A single valine, set in a loop of the target and surrounded by antibody side chains, is the most distinctive residue of this site. The target is a Streptomyces killer toxin-like beta/gamma crystallin domain-containing protein from Actinomycetes, and the binder is an antibody Fv.

Target sequence: MVLSALTTLAAAASLTVATTPQASAITQVTCGVRDDFALVYGHRLSDGDVDASYCWANAGETTWSGGYGLGWMHQLSSGNNVVQWHGDGRWQPDTPIAKWTIYSFPSFPGGVRIDGIKIY

Starting heavy and light chains: VH: QVQLQQSGPRLVRPSQTLSLTCAISGDSITTIVDIWNWIRQSPSRGLEWLGYTAYQGRLYNDYAVSVKSRITVNPDTSRNQFTLQLNSVTPEDTALYYCARRDLFIPKDYWGQGTLVTVSS VL: QSALTQPASVSGSPGQSITISCTGTSSDIGGTDVVSWYQQHPDKAPKVLLYYVSNRASGVSSRFSGSKSGNTASLTISGLQAEDQADYHCSSRAGNGALVFGGGTKLTVL

Structure prediction before any mutation:
Amino acid sequence: MVLSALTTLAAAASLTVATTPQASAITQVTCGVRDDFALVYGHRLSDGDVDASYCWANAGETTWSGGYGLGWMHQLSSGNNVVQWHGDGRWQPDTPIAKWTIYSFPSFPGGVRIDGIKIY
Amino acid sequence: QVQLQQSGPRLVRPSQTLSLTCAISGDSITTIVDIWNWIRQSPSRGLEWLGYTAYQGRLYNDYAVSVKSRITVNPDTSRNQFTLQLNSVTPEDTALYYCARRDLFIPKDYWGQGTLVTVSS
Amino acid sequence: QSALTQPASVSGSPGQSITISCTGTSSDIGGTDVVSWYQQHPDKAPKVLLYYVSNRASGVSSRFSGSKSGNTASLTISGLQAEDQADYHCSSRAGNGALVFGGGTKLTVL
């Protein structure tokens, strides 16, 4: 009985610790020549075909709206990370992408929707 | 289609500077996913990476430790090309020199045709 | 010295399988999956076969496969064909965008 309440409170407490910002939360970083970041090659929601590299480091998840710029993904490289992306209202793929894995979307020449990244 | 065209001398005397140029067509030297390399090959050492230049929001360069004190790789964005300068050459610098593009994402390597450089008196 | 060690030569008969090893250290092969294999025919530039240990480049036959265990990466060619006779090179990442190569392996198809 008490164990069920403790696990529920611990889970809720973990979820509500959002009042204390994490010092090393997932962060967008300059790609440079690094191949170990989570990297998305894609373009903005509002721009025609101005492709760029977007990179993230550290575990966590982040989502964005049109303010981030990146909206369409052509390729994703996981680098030294286990990742999922958010798009079309869901985190995908169901099994997170393993380290050192490249996803591409040849059937979608304009890219697939992306508005979030999660690094485990 | 990306093509890399090399040019430069095939004979260089010891102690002089080896200079090679790699001209790029079908791509831009400033493409942010591209890394532009010089690699050489000899019977005794096989393939040897020498250095790169890359634009990833700013200029990045790095060089192999074995040549770092003597090498420069310079981009020329106005001519869409990059150069290798290797100073104070010795006969051990005799090799087939390649320029090559490496993609940070997928290794769609495009290589120049190669330039055999002999260092001798 | 090459940073990565490969056998100088290997040989096999048509239809056989062969494996070429590429041994480094925990600072390269052992510490990263940025490991590639190249095929080089005479008078030609190298062509990438595998990247990230086991991913085949576009147009590369499924007869070519790769693996890594500890500090050693391996290229396996099954069903050897005459056109597989070539030099084979491995590479690994070394630092920020730098590369290191093996000494190369000459494959002879008997």

All structures and binding effects described here, however plausible, are computed predictions and not measurements. Residues are numbered sequentially along each chain, with no antibody numbering scheme.

At the start, heavy-chain Ile35, Tyr52, Tyr60 and Leu104 gather around that valine, target Val33. Heavy-chain Phe105 in CDR-H3 lies across the target's strands, while the light chain meets target Asp35 and Trp100. Each variant is made from, and compared with, the best design so far, called the parent sequence.

The first variant combines heavy-chain F105N and I106Q with light-chain T32Y, and it scores below the parent sequence. Phe105 originally covers target Leu39, Tyr41, Gln75, Leu76 and Ser77, whereas Ile106 and Thr32 only graze the target. No reliable pose emerges for the variant. Trading a broad ring for a small amide is a plausible cause, though it is not tested alone.

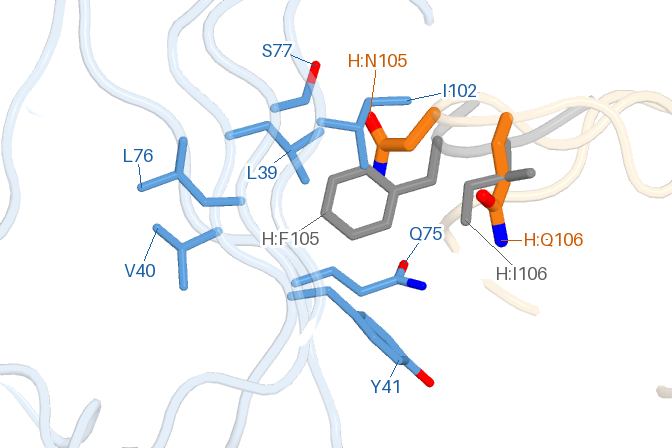
Heavy-chain F105N and I106Q near target Leu39, Tyr41, Gln75 and Ile102, with old side chains in gray, new ones in orange and target residues in blue. Dashes in these pictures mark polar contacts in a single prediction; the text follows the consensus of the predictions, so the two can differ.

Light-chain R93G, made alone, is inferior by the score. Arg93 in CDR-L3 forms a salt bridge with target Asp35, and glycine removes the charge while making the loop more flexible. The new pose is uncertain, but either effect could matter in this parent sequence.

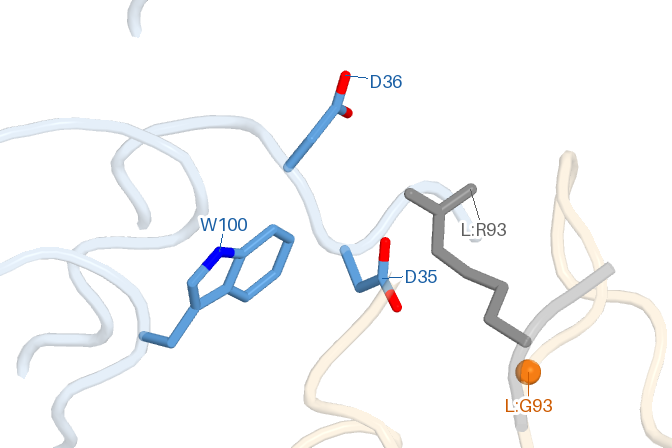
Light-chain R93G beside target Asp35, Asp36 and Trp100.

Heavy-chain I35T, Q56T, Y60V and F105V together score below the parent sequence. The original residues at 35, 56 and 60 rest against target Gly32 and Val33, and Phe105 covers the strands. Every replacement is smaller, so lost packing is a reasonable inference, although the variant cannot be placed with confidence.

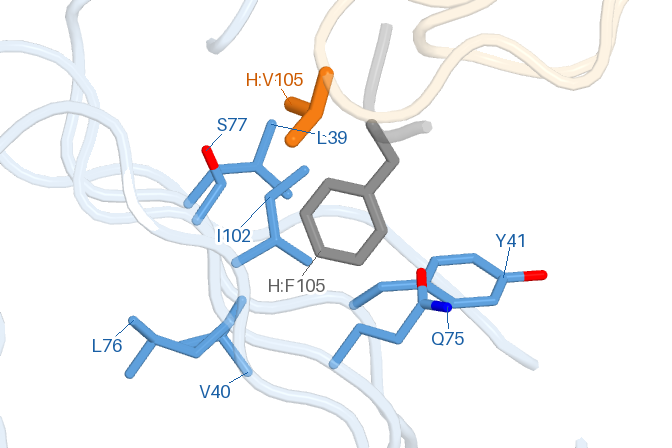
Heavy-chain F105V against target Leu39, Tyr41, Gln75, Leu76 and Ser77.

With heavy-chain I32F and I35V plus light-chain R93K, the design is inferior by the score. In the parent sequence, Ile32 touches target Ala52 and Ser53, Ile35 touches target Val33, and Arg93 pairs with target Asp35. These mutations preserve hydrophobicity or charge but alter shape and reach. Without a trustworthy pose, the loss cannot be assigned to any one of them.

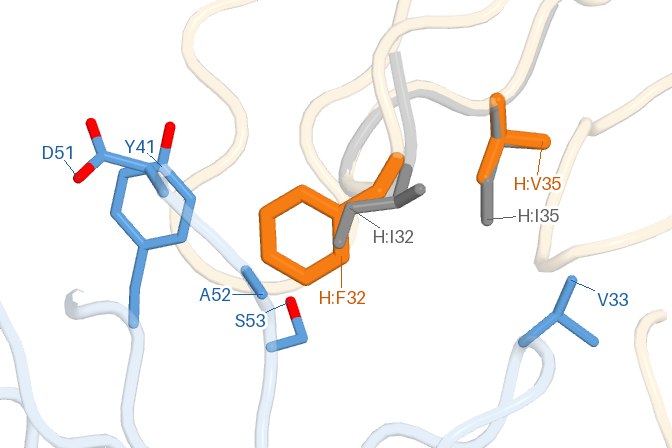
Heavy-chain I32F and I35V near target Val33, Tyr41, Ala52 and Ser53.

A variant carrying heavy-chain Y52I and I106Y and light-chain D33G scores below the parent sequence. It takes a ring away from target Val33, adds one near target Gln75 and Ile102, and deletes a side chain that leans on target Trp100. Any of these could disturb the fit, and the new contacts are unresolved.

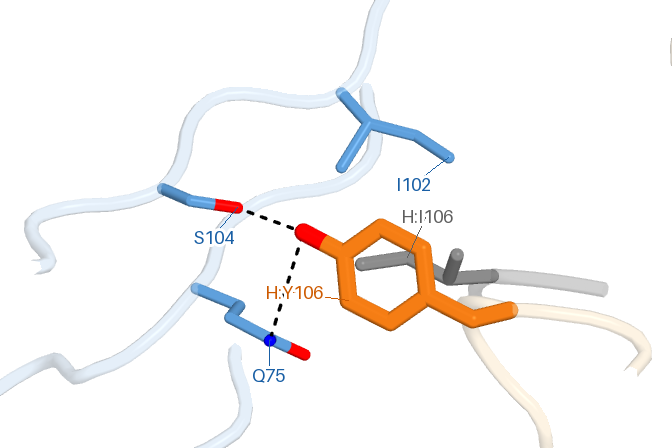
Heavy-chain I106Y near target Gln75, Ile102 and Ser104.

Heavy-chain G57D, made alone, is superior by the score. The glycine in CDR-H2 has no lasting contact with the target, while the aspartate reaches target Thr30. The gain probably comes from extending the interface along the loop that carries target Val33. This variant becomes the parent sequence.

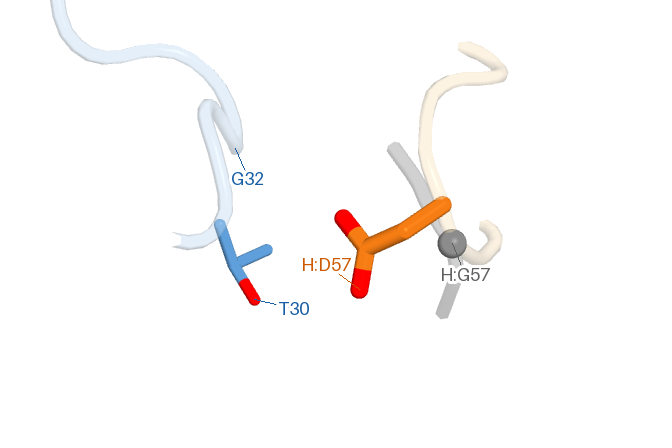
Heavy-chain G57D beside target Thr30 and Gly32.

Heavy-chain Y60W and F105M, joined by light-chain D33Y and Y52N, score far below the new parent sequence. Tyr60 had lain against target Gly32 and Val33, Phe105 against the strands, and both light-chain residues against target Trp100. Disturbing three patches at once may explain the size of the loss, but no dependable pose shows how.

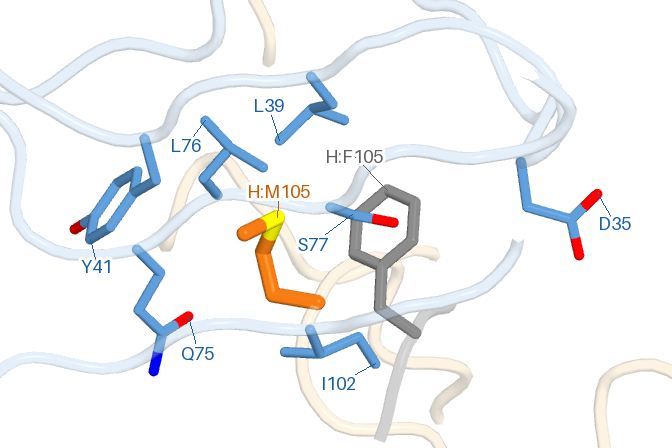
Heavy-chain F105M among target Leu39, Tyr41, Ser77 and Ile102.

The combination of heavy-chain I32S, V33Y and D57L with light-chain R93K is far inferior by the score. Heavy-chain Ile32 and Val33 both offer aliphatic surface to target Tyr41, which serine may fail to cover and tyrosine may crowd. The residues facing target Thr30 and Asp35 change too. The variant's placement is doubtful, so these causes remain guesses.

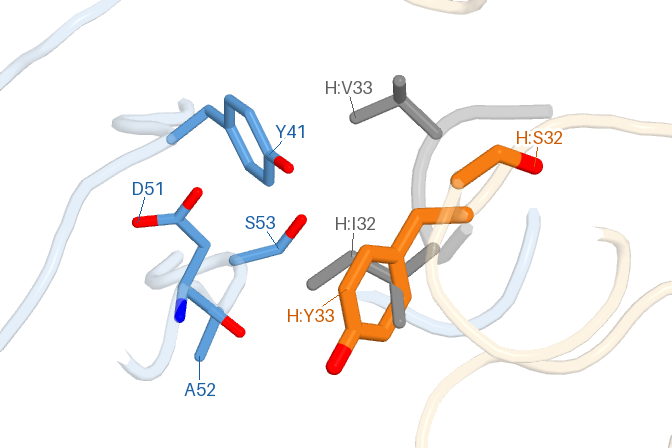
Heavy-chain V33Y and I32S near target Tyr41, Ala52 and Ser53.

Heavy-chain Y52I, Q56R and F105K with light-chain R93N score far below the parent sequence. The old side chains meet target Val33, Gly32, the strands and Asp35, respectively, and the new ones cannot be located reliably. Putting a charged lysine against target Leu39 and Ile102 should be costly, though the other mutations may contribute.

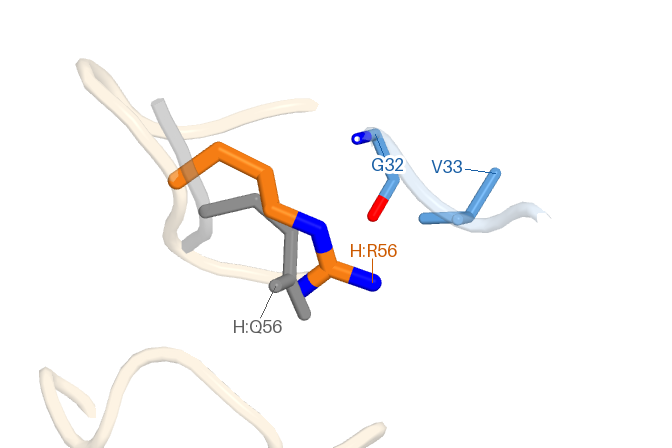
Heavy-chain Q56R beside target Gly32 and Val33.

Heavy-chain W36K, Q56W and I106N together score far above the parent sequence. Where Gln56 touched only target Gly32, Trp56 spreads over target Gly32, Val33, Arg34, Asp35 and Leu39, and its backbone hydrogen-bonds to target Ser53. Position 36 has no steady target contact before or after, and Asn106 gives up the isoleucine's contact with target Ile102.

The pose also shifts. Heavy-chain Ala54 now meets target Val33, and heavy-chain Asp57 moves from target Thr30 to a hydrogen bond with the backbone of target Cys31, while heavy-chain Ile32 leaves target Ala52 and Ser53. A closer hold on the target loop is the likely benefit, but no single mutation can be credited. All three are carried forward.

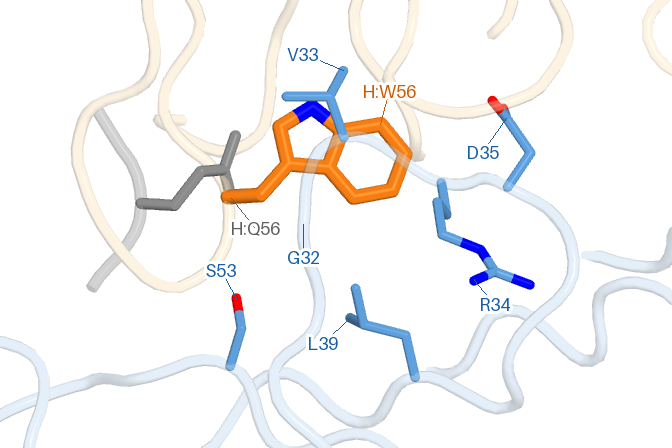
Heavy-chain Q56W with target Gly32, Val33, Arg34, Asp35, Leu39 and Ser53.

Introducing heavy-chain D57Y, Y60M and F105N with light-chain D33A makes the design far inferior by the score. In the parent sequence, Asp57 and Tyr60 hydrogen-bond to the backbone of target Cys31 and Gly32, respectively, and light-chain Asp33 hydrogen-bonds to target Trp100. The variant has no convincing pose, plausibly because it replaces these polar partners along with the ring on the strands.

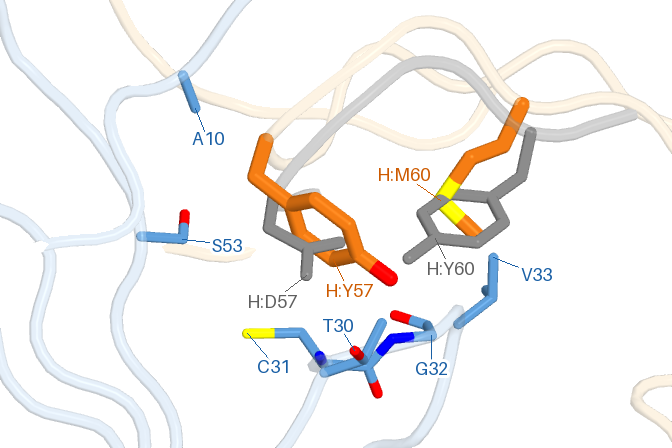
Heavy-chain D57Y and Y60M near target Thr30, Cys31, Gly32 and Val33.

Light-chain A94E scores about level with the parent sequence, which is retained. Neither alanine nor glutamate makes a lasting target contact here, consistent with a tolerant position.

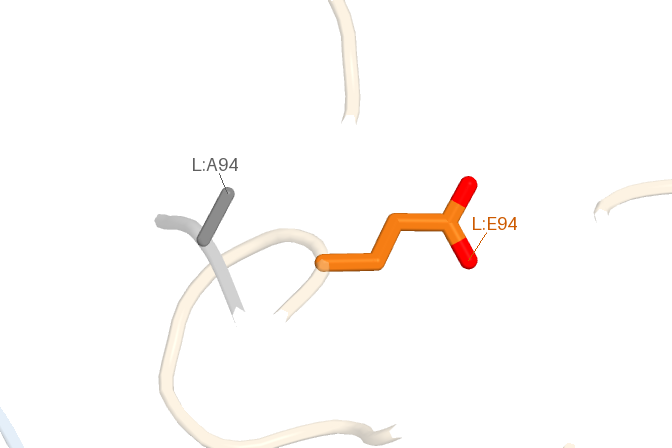
Light-chain A94E, with no target residue near enough to be drawn.

Heavy-chain W56T with light-chain R93S, A94E and A98K is superior by the score. Thr56 gives up the tryptophan's broad packing but keeps the backbone bond to target Ser53 and adds a hydrogen bond to the backbone of target Gly32. Ser93 loses the arginine's salt bridge to target Asp35 and its bond to the backbone of target Val33, and neither Glu94 nor Lys98 steadily touches the target. Elsewhere, light-chain Gly97 gains a backbone-to-backbone bond with target Val33, and heavy-chain Leu104 leaves target Ser77.

The new hydrogen bonds may offset the lost contacts. Neither Trp56 nor Arg93 is indispensable in this setting, even though R93G was harmful earlier. All four mutations enter the parent sequence.

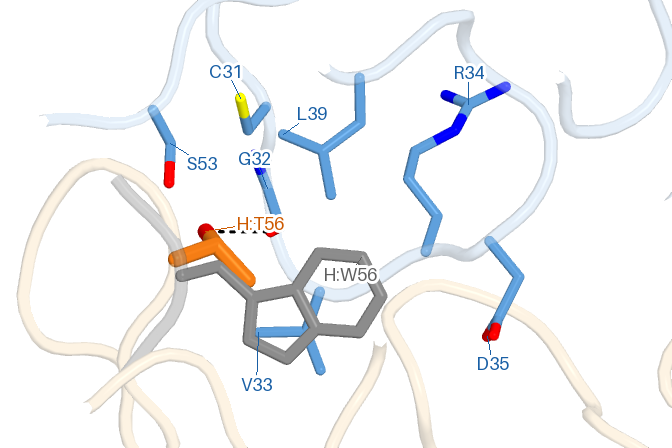
Heavy-chain W56T near target Gly32, Val33, Asp35 and Ser53.

Heavy-chain V33G, on its own, scores far below the parent sequence. The valine in CDR-H1 rests on target Tyr41, and glycine loses that contact. The effect spreads: heavy-chain Thr56 loses its bond to target Ser53, heavy-chain Phe105 leaves target Leu76, and light-chain Tyr52 loses a hydrogen bond to target Asp35, which heavy-chain Leu104 now touches. This small side chain appears to help seat the wider interface.

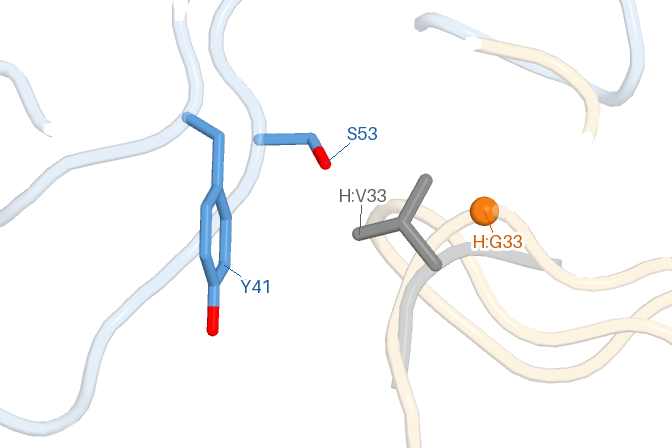
Heavy-chain V33G beside target Tyr41 and Ser53.

A variant with heavy-chain I35M, Y52I and F105I is far inferior by the score. Met35 still touches target Val33, but Ile52 does not, and Ile105 keeps only target Leu39 and Ser77 from the phenylalanine's footprint. The pose shifts, bringing new contacts for heavy-chain Ile32 and Leu104 but separating heavy-chain Val33 from target Tyr41 and breaking the bond from heavy-chain Thr56 to target Gly32. Hydrophobicity alone seems a poor substitute for the reach and flat faces of the rings, though the mutations are not tested separately.

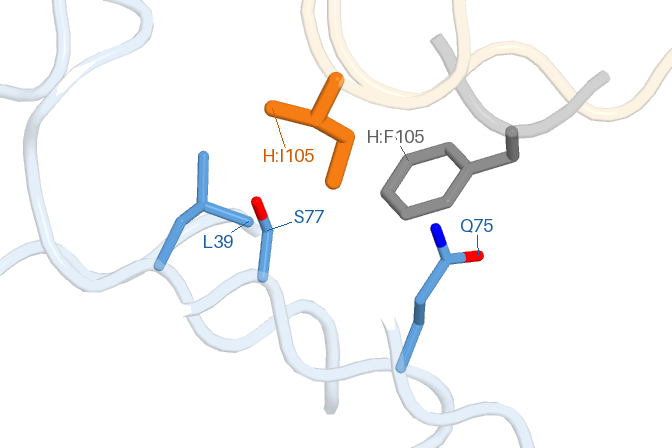
Heavy-chain F105I against target Leu39, Gln75 and Ser77.

The best design overall carries heavy-chain W36K, Q56T, G57D and I106N and light-chain R93S, A94E and A98K. It scores far above the starting design, and its interface is predicted with confidence.

Final heavy and light chains: VH: QVQLQQSGPRLVRPSQTLSLTCAISGDSITTIVDIKNWIRQSPSRGLEWLGYTAYTDRLYNDYAVSVKSRITVNPDTSRNQFTLQLNSVTPEDTALYYCARRDLFNPKDYWGQGTLVTVSS VL: QSALTQPASVSGSPGQSITISCTGTSSDIGGTDVVSWYQQHPDKAPKVLLYYVSNRASGVSSRFSGSKSGNTASLTISGLQAEDQADYHCSSSEGNGKLVFGGGTKLTVL

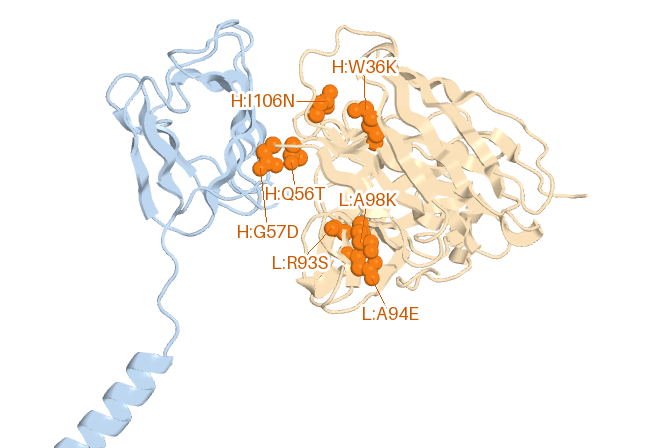
The whole final complex, with the target in pale blue, the binder in pale orange and side chains that differ from the start as orange spheres.

The predictions favor a binder that encloses target Val33 and hydrogen-bonds to the backbone around it. Heavy-chain Ile35, Tyr52, Ala54 and Tyr60 supply the aliphatic and aromatic enclosure. Heavy-chain Thr56, Asp57 and Tyr60 provide polar side chains for the backbone of target Cys31 and Gly32, and light-chain Gly97 pairs with the backbone of target Val33.

On the strands, the predictions favor a compact hydrophobic valine at heavy-chain 33 against target Tyr41 and a broad phenylalanine ring at heavy-chain 105. Target Asp35 takes a salt bridge from heavy-chain Arg102 and a hydrogen bond from light-chain Tyr52, while target Trp100 is held by light-chain Asp33, Tyr52 and Asn55.

The clearest things to avoid, each supported by a single mutation, are glycine at heavy-chain 33 or 57 and, at least in the starting design, at light-chain 93. Replacing heavy-chain Tyr52, Tyr60 or Phe105, or light-chain Asp33, also looks unfavorable for predicted binding: every variant that does so scores below its parent sequence, although always in company with other mutations.